Designing an antibody against a DUF3293 protein

The target is a DUF3293 domain-containing protein from Acidobacteriota. The site spans several strands, their neighboring loops and nearby helices, and it mixes charged side chains with nonpolar patches.

The target sequence: MRCCRRPGTTSLRAELLAAYRRTEYRVDDAGYALVLRVGVPSEQLRRCHDAFGVTCSAFITAWNPRSTPTPREQNDLAMTRLEQALAAPGCRWLRGEGVDPEEEWPGEPSVLVLGLDEAAALAIARRFDQYAIVWSGADATPRLVMA

The starting binder, an antibody Fv: VH: EVQLVQSGPELKKPGASVKVSCKASGYIFTSHYINWVRQAPGQGLEWMGWIDTSTGEPTYADDFKGRFVFSLDTSVSTAYLQISSLKAEDTAVYYCERRLGRRNWGQGTLVTVSS VL: DIQVTQSPSSLSASVGDRVTITCITSTDVPLSLNWYQQKPGKVPKLLISGVDYLEPGVPSRFSGSGSGTDFTLTISSLQPEDVATYYCLQINPNSGTFGQGTKVEIK

Predicted structure:
């Protein structure tokens, strides 16, 4: 009866988490260049928060729902829908990309959303079928948060 | 792998035009900016401006407003630099650069303008 | 436009020396200040992005720091392969400026 293992086994989850933790969460927009790493405090992120008058931020994407390669047109539409969802609360955001430093995958267009609290960021991640976000609070330390 | 591959060297006379291409691969072309950078022989780097590959909107440094035009063909993931009314002082290597990733530079295109 | 003053214009140091290169901007800049290395005959290579992030594969003897208008690239122990010209780059939404460059040589 149980002769097949389902996706999302502990081994697959561990590999996905390792990939998220090694990822460079890059921002380069509006005169701000940041490289965020999970668990690494960022003075430059703190300065960015201060400049925008916020105490938190979320690095999120709509690209490749469920970490599954998705046709370009669908990904473009998903990013447009993400931008529309951010407009309702009036969030400001900066253009970014999740980058694999080992170049095992091509990277994902993303945004750093300024002032988005953790609960709101997770709601958006679920809406766009994303497994995780990177959220930073008052200590400007990016944290991996599972949706 | 991220690659920016530029067109080959050009030899031109004053008054002519040239169009340098920069073909991108290995990433999502329309989600980034492309910078254009000039380096005259024996000189330092000069930032010429950028083009927003999502909107096609160019921004030019003051010294490069006029004869220098940035454009895109997103169907082939290619950025272009066109220089009109070439002058001897335009002799330089022209680089394209992607602003994210570790290997952000094209190999450069030498444009030589001489009588 | 923002002015960027890089100093020194050149320096000569011994292997193992600590080397510092400074960029001063004419106004407070956001966080878009990068450091590049260009070896003779080569394309420029990004060393440090966003003031202080060491790019993957760059030796740990390189570091960046600074805030406001003052930014520094440091080589903690100069090596022969570090002979190059170094540039800072500042980009604002509507402008960008390279420093003039610093040529580093071995005595």
């Amino acid at each position: 009866m149980r002769c097949c293992r389902r996706p999302g086994t502990t081994s697959l989850r561990a590999e996905l988490l390792a990939a998220y933790r090694r990822t460079e969460y890059r921002v380069d927009d509006a005169g701000y260049a940041l490289v965020l790493r999970v668990g690494v405090p960022s003075e430059q992120l703190r300065r960015c928060h201060d400049a925008f008058g916020v105490t938190c931020s979320a690095f999120i994407t709509a690209w490749n729902p469920r970490s599954t390669p998705t046709p370009r047109e669908q990904n473009d539409l998903a990013m447009t829908r993400l931008e529309q969802a951010l407009a309702a609360p009036g969030c400001r955001w900066l253009r970014g990309e999740g980058v694999d430093p080992e170049e095992e995958w091509p990277g994902e267009p993303s945004v750093l959303v300024l002032g988005l609290d953790e609960a709101a960021a997770l709601a958006i991640a679920r809406r766009f079928d994303q497994y995780a976000i990177v959220w930073s609070g008052a200590d400007a330390t990016p944290r991996l948060v599972m949706a | 792998e991220v690659q920016l591959v530029q067109s080959g060297p050009e030899l031109k006379k004053p008054g002519a035009s040239v169009k340098v291409s920069c073909k991108a691969s290995g990433y999502i072309f329309t989600s980034h900016y492309i910078n254009w950078v000039r380096q005259a022989p024996g000189q330092g780097l000069e930032w010429m401006g950028w083009i927003d590959t999502s909107t096609g909107e160019p921004t030019y440094a003051d010294d490069f407003k006029g004869r220098f035009v940035f454009s895109l063909d997103t169907s082939v993931s290619t950025a272009y630099l066109q220089i009109s009314s070439l002058k001897a002082e335009d002799t330089a290597v022209y680089y394209c650069e992607r602003r994210l990733g570790r290997r952000n530079w094209g190999q450069g295109t030498l444009v030589t303008v001489s009588s | 436009d923002i002015q960027v003053t890089q100093s020194p214009s050149s320096l000569s140091a011994s292997v193992g020396d600590r080397v510092t290169i400074t960029c001063i901007t004419s106004t407070d800049v956001p966080l878009s200040l990068n450091w590049y290395q260009q070896k003779p005959g080569k394309v420029p290579k990004l060393l440090i992005s966003g003031v202080d992030y060491l790019e993957p594969g760059v030796p740990s003897r390189f570091s960046g720091s600074g805030s406001g208008t003052d930014f520094t690239l440091t080589i903690s122990s100069l090596q022969p392969e570090d002979v190059a010209t170094y540039y800072c780059l500042q980009i604002n939404p509507n402008s960008g400026t390279f420093g003039q460059g610093t040529k580093v040589e071995i005595k």

Numbering runs sequentially along each chain rather than following an antibody scheme. Binder residues are labeled heavy or light, and each mutant is compared with the parent sequence, the best design so far. All structures and binding effects here are model predictions, not experimental findings.

We begin with heavy G101D and light V51I. The predicted effect is a far looser hold. In the parent, heavy Gly101 in CDR-H3 only grazes target Arg26, while light Val51 rests against target Gln44. The mutant has no reliable pose, so contacts cannot explain the loss.

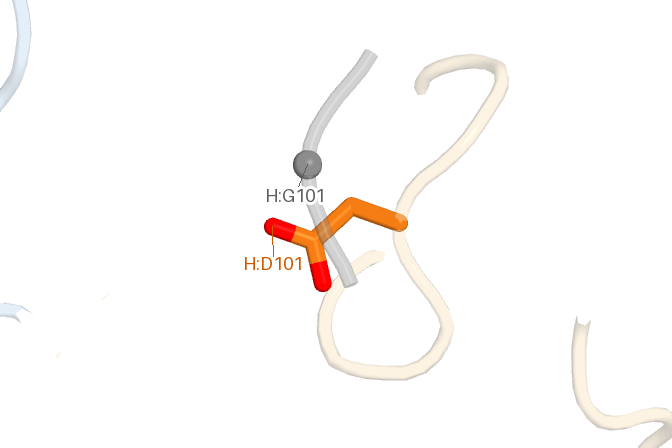
Heavy G101D overlaid on the parent's pose, with no target residue near enough to draw; close-ups show old side chains in gray, new ones in orange and target residues in blue. Here and below, any dashes link polar atoms that lie close in one sampled model; the description keeps to bonds found in a majority of the models.

When heavy S31M and L100W are applied, binding should weaken sharply. Heavy Ser31 sits against target Pro109, and heavy Leu100 lies across target Arg26, Asp28, Gly96 and Glu97. Tryptophan may be too bulky there, but with no dependable pose that remains a guess.

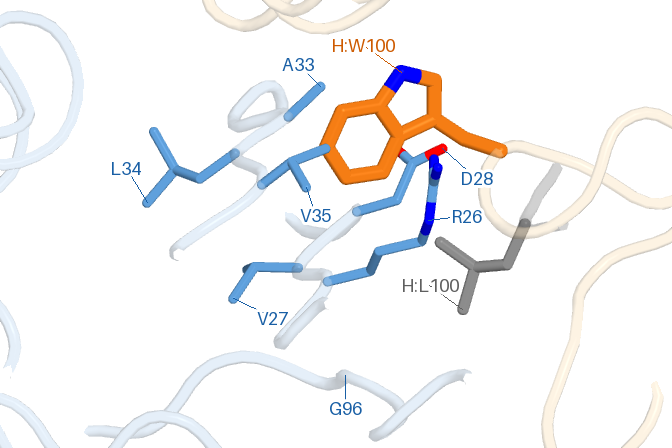
Heavy L100W overlaid on the parent's pose, near target Arg26, Val27, Asp28 and Gly96.

Heavy D52K with G101S pushes predicted binding far downward. Heavy Asp52 in CDR-H2 forms a salt bridge with target Arg95, which lysine would be expected to repel. This mutant also fails to settle into a credible pose, and the two mutations cannot be separated.

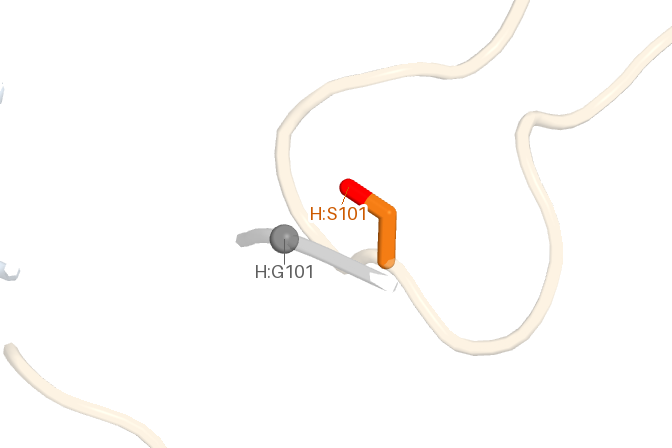
Heavy G101S overlaid on the parent's pose, with no target residue in drawing range.

The heavy H32S and S54T pair helps predicted binding. Heavy position 32 gives up its hydrogen bond to target Glu97, and both new side chains merely brush target Arg95. Meanwhile, the backbone of heavy Gly101 gains a hydrogen bond to Glu97, so perhaps the smaller serine lets CDR-H3 settle closer. This mutant becomes the parent sequence.

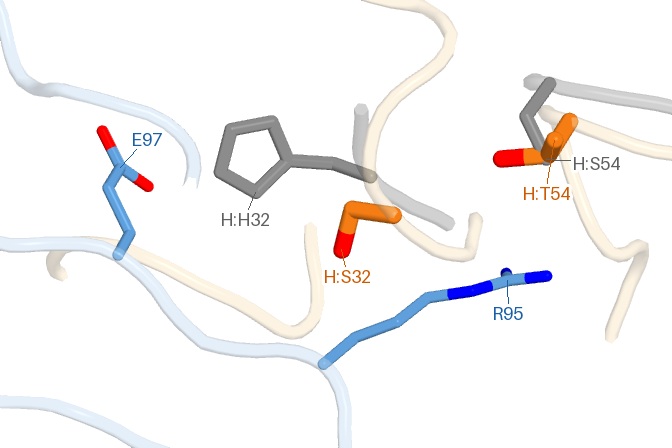
Heavy H32S and S54T beside target Arg95 and Glu97.

The mutant with heavy I28T and Y33E is predicted to have much lower affinity. Heavy Ile28 nestles against target Trp63, Arg72 and Pro109, which threonine hardly reaches. Heavy Tyr33 hydrogen-bonds to target Asp29 and leans on Arg95, whereas glutamate sets a negative charge beside Asp29. Lost packing and repulsion probably both count.

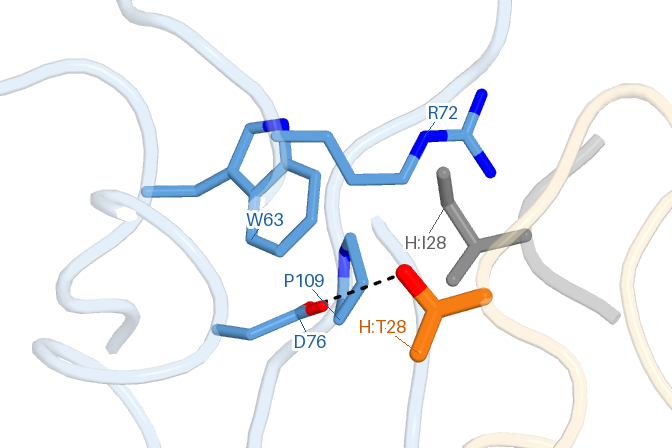
Heavy I28T among target Trp63, Arg72, Asp76 and Pro109.

Next come heavy D52S and light P93L. The modeled grip is far looser. Serine cannot keep the salt bridge to target Arg95, and leucine only skims target Ala30, where light Pro93 packed. The bond from heavy Tyr33 to target Asp29 also goes. Even without a charge reversal, losing heavy Asp52 looks costly, though the proline may matter too.

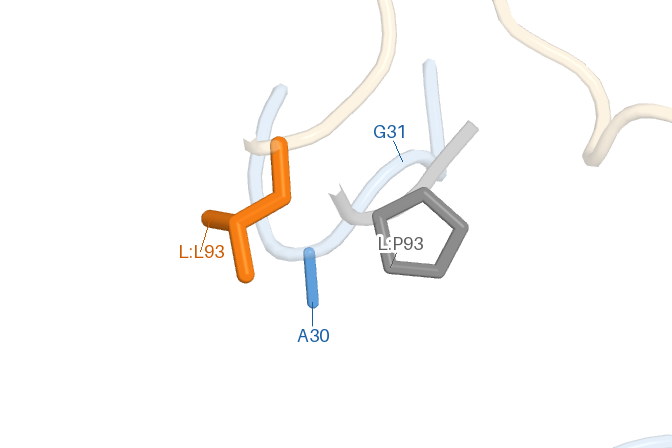
Light P93L next to target Ala30 and Gly31.

With heavy G101S and light G50A, binding should weaken. In this parent, the backbone of heavy Gly101 hydrogen-bonds to target Arg26 and Glu97. Serine loses those bonds, and heavy Arg103 loses its salt bridge to target Asp28, while light position 50 stays marginal. Glycine may permit a loop shape that other residues resist.

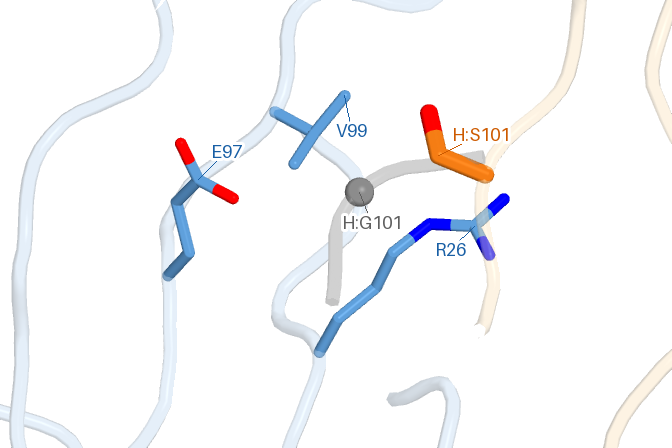
Heavy G101S with target Arg26, Glu97 and Val99.

Heavy S32W plus light S32Y moves predicted binding downward. The serines made modest contacts, the heavy one with target Arg95 and the light one with target Ala33. Both aromatics now pack against target Asp28 and hydrogen-bond to it, but heavy Leu100 slips off target Arg26 and Val27. The added bulk may crowd CDR-H3.

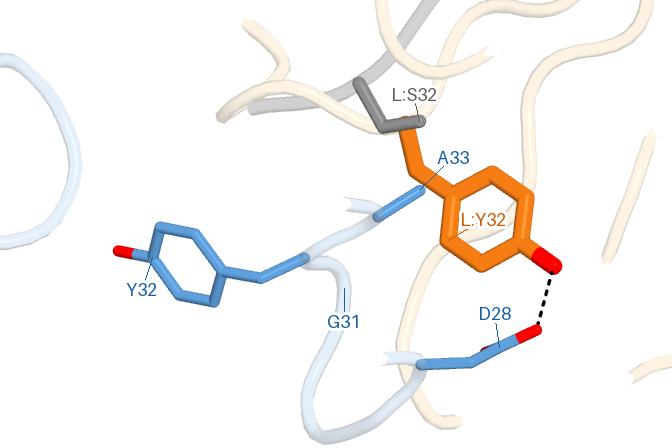
Light S32Y beside target Asp28, Gly31, Tyr32 and Ala33.

The light L31Q and Y53G combination badly hurts predicted binding. Light Leu31 covers target Gly31 and Tyr32, and polar glutamine keeps only Tyr32. Light Tyr53 hydrogen-bonds to target Glu24 and lies against Val35, neither of which glycine can do. Stripping away these greasy and aromatic surfaces plausibly loosens the light chain's footing.

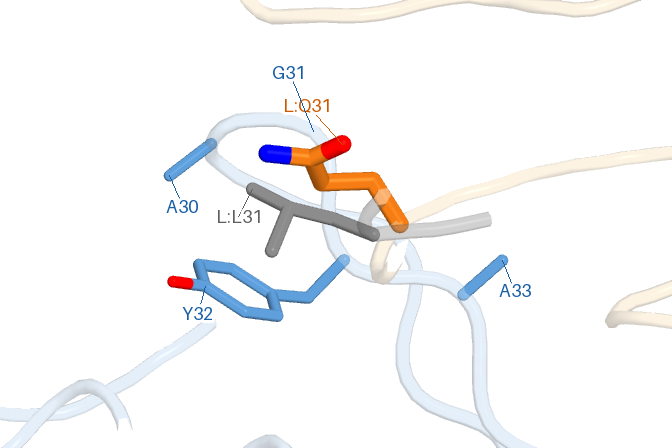
Light L31Q near target Ala30, Gly31, Tyr32 and Ala33.

The heavy F29S and T54K mutant is predicted to have higher affinity. Heavy Thr54 only grazed target Arg95, while lysine packs along it and reaches Glu83 for a salt bridge. Heavy position 29 goes from no steady contact to a faint one. Nearby, heavy Thr30 gains a hydrogen bond to target Asp76, and heavy Ile28 loses its packing. The salt bridge is the likeliest benefit, and both mutations carry forward.

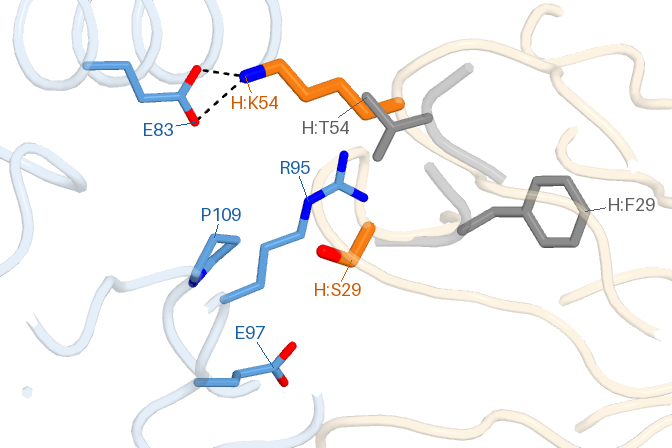
Heavy T54K and F29S with target Glu83, Arg95, Glu97 and Pro109.

Now take heavy R99H and L100V. The computed hold is looser. Histidine still touches target Asp28 but lacks the arginine's salt bridge. Heavy Leu100 spans both target strands, from Arg26 to Asp28 and from Arg95 to Glu97, while the shorter valine keeps only Asp28 and Gly96. Either loss could contribute.

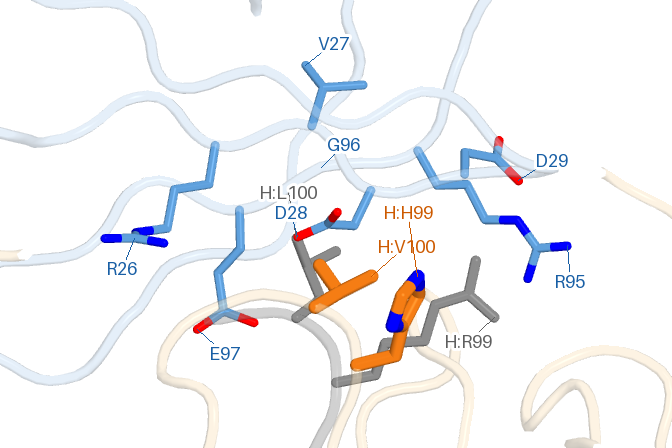
Heavy L100V and R99H against target Arg26 through Asp29 and Arg95 through Glu97.

When heavy S31R and light S49P go in, binding should strengthen. Heavy Ser31 had little hold on the target, but arginine stretches along a target helix, forming salt bridges with Asp76 and Glu83, hydrogen-bonding to Thr80 and packing against Met79. Light position 49, in the framework, stays at the fringe. A long cation suits this acidic surface and probably drives the gain, although it is not tested alone. This is the new parent sequence.

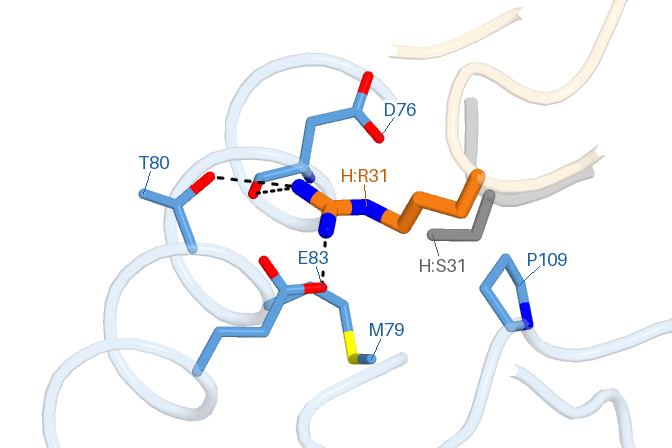
Heavy S31R with target Asp76, Met79, Thr80, Glu83 and Pro109.

Heavy L100P with light V51L leaves predicted binding about where it was. Proline keeps target Asp28, Arg95 and Gly96 but gives up Arg26, Val27 and Glu97. Light Leu51 extends the valine's contact with target Gln44 to Glu43 and Arg47. The effects may cancel, and the parent stays.

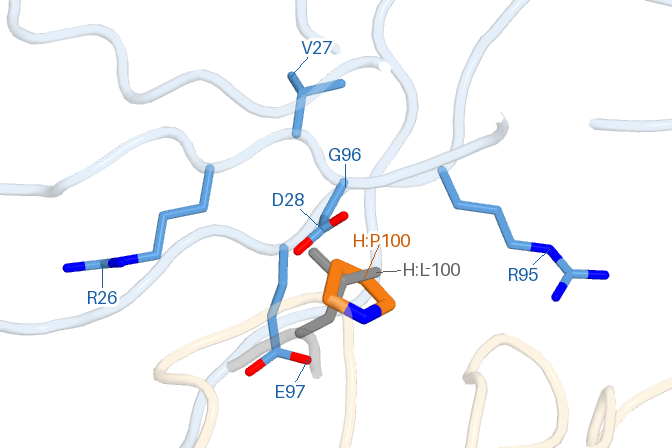
Heavy L100P beside target Arg26 through Asp28 and Arg95 through Glu97.

The light L31M and Y53E pair hurts predicted binding. Methionine preserves most of the leucine's contacts but loses target Leu34. Glutamate gains a salt bridge with target Arg37 while surrendering the tyrosine's hydrogen bond and packing at Glu24. The new charge pair apparently does not repay those losses.

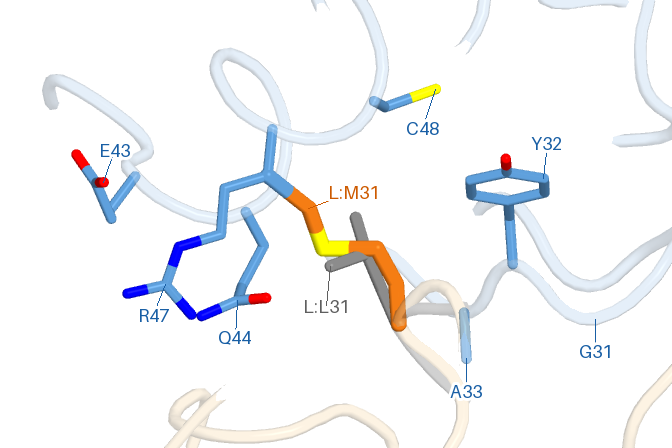
Light L31M among target Gly31, Tyr32, Gln44, Arg47 and Cys48.

The mutant carrying heavy D52R and G101D is predicted to have far lower affinity, and it yields no trustworthy pose. Arginine would face target Arg95 in place of a salt bridge, and aspartate would replace a flexible glycine near target Glu97. Repulsion is plausible at both spots.

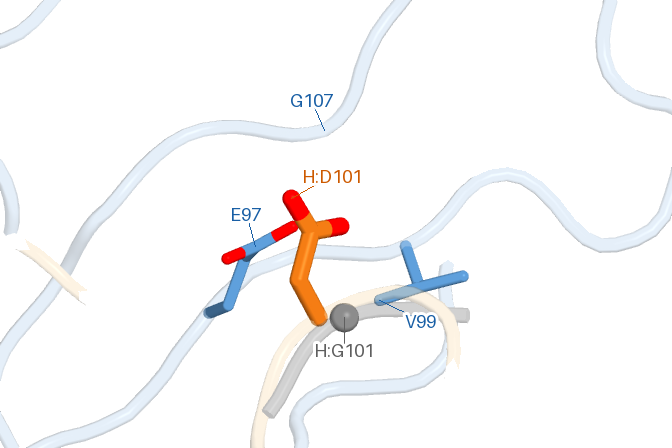
Heavy G101D overlaid on the parent's pose, near target Glu97, Val99 and Gly107.

Consider heavy S29Y and light N34V. The predicted hold is neither tighter nor looser. The original residues only graze the target, at Pro109 and Ala33 respectively, and neither replacement makes steady contact. These positions seem peripheral, and the parent is kept.

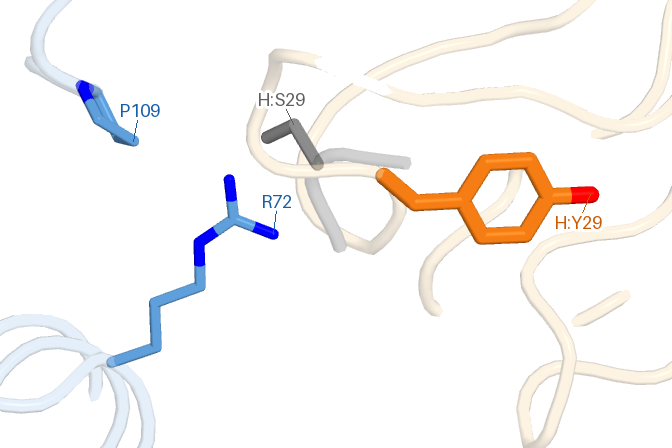
Heavy S29Y near target Arg72 and Pro109.

The best design overall carries heavy F29S, S31R, H32S and S54K, plus light S49P. It is predicted to bind far better than the starting antibody, with a confidently modeled interface.

Its sequence: VH: EVQLVQSGPELKKPGASVKVSCKASGYISTRSYINWVRQAPGQGLEWMGWIDTKTGEPTYADDFKGRFVFSLDTSVSTAYLQISSLKAEDTAVYYCERRLGRRNWGQGTLVTVSS VL: DIQVTQSPSSLSASVGDRVTITCITSTDVPLSLNWYQQKPGKVPKLLIPGVDYLEPGVPSRFSGSGSGTDFTLTISSLQPEDVATYYCLQINPNSGTFGQGTKVEIK

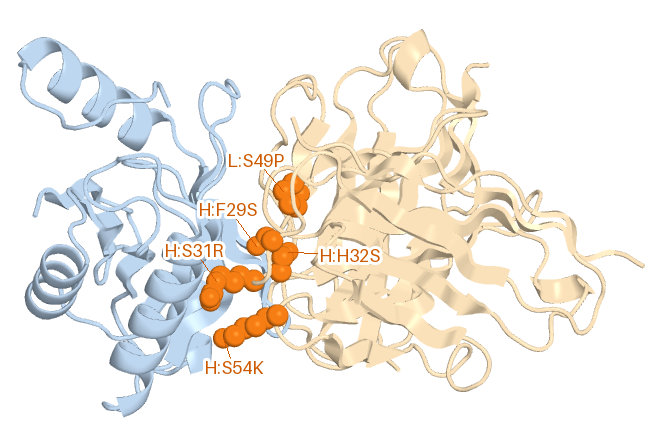
The final complex, with the target in pale blue, the binder in pale orange and side chains that differ from the start as orange spheres.

So what does this target want? Since mutations came in pairs, each single-position preference is an inference. The predictions favor long, positive side chains at heavy 31 and 54, facing the helix that bears target Asp76 and Glu83. They also favor aspartate at heavy 52 for target Arg95, tyrosine at heavy 33 for target Asp29, and arginine at heavy 99 for target Asp28.

In CDR-H3, they favor leucine at heavy 100 lying across the strands, though proline is tolerated alongside light V51L, followed by glycine at heavy 101. On the light chain, they favor Leu31 against target Tyr32 and the neighboring helix, and Tyr53 over target Glu24 and Val35.

The models argue against replacing heavy Asp52 or Gly101, placing an acid beside target Asp29, putting tryptophan at heavy 100, or filling position 32 of both chains with large aromatics. New contacts can cost more than they give when they disturb the ones CDR-H3 already makes.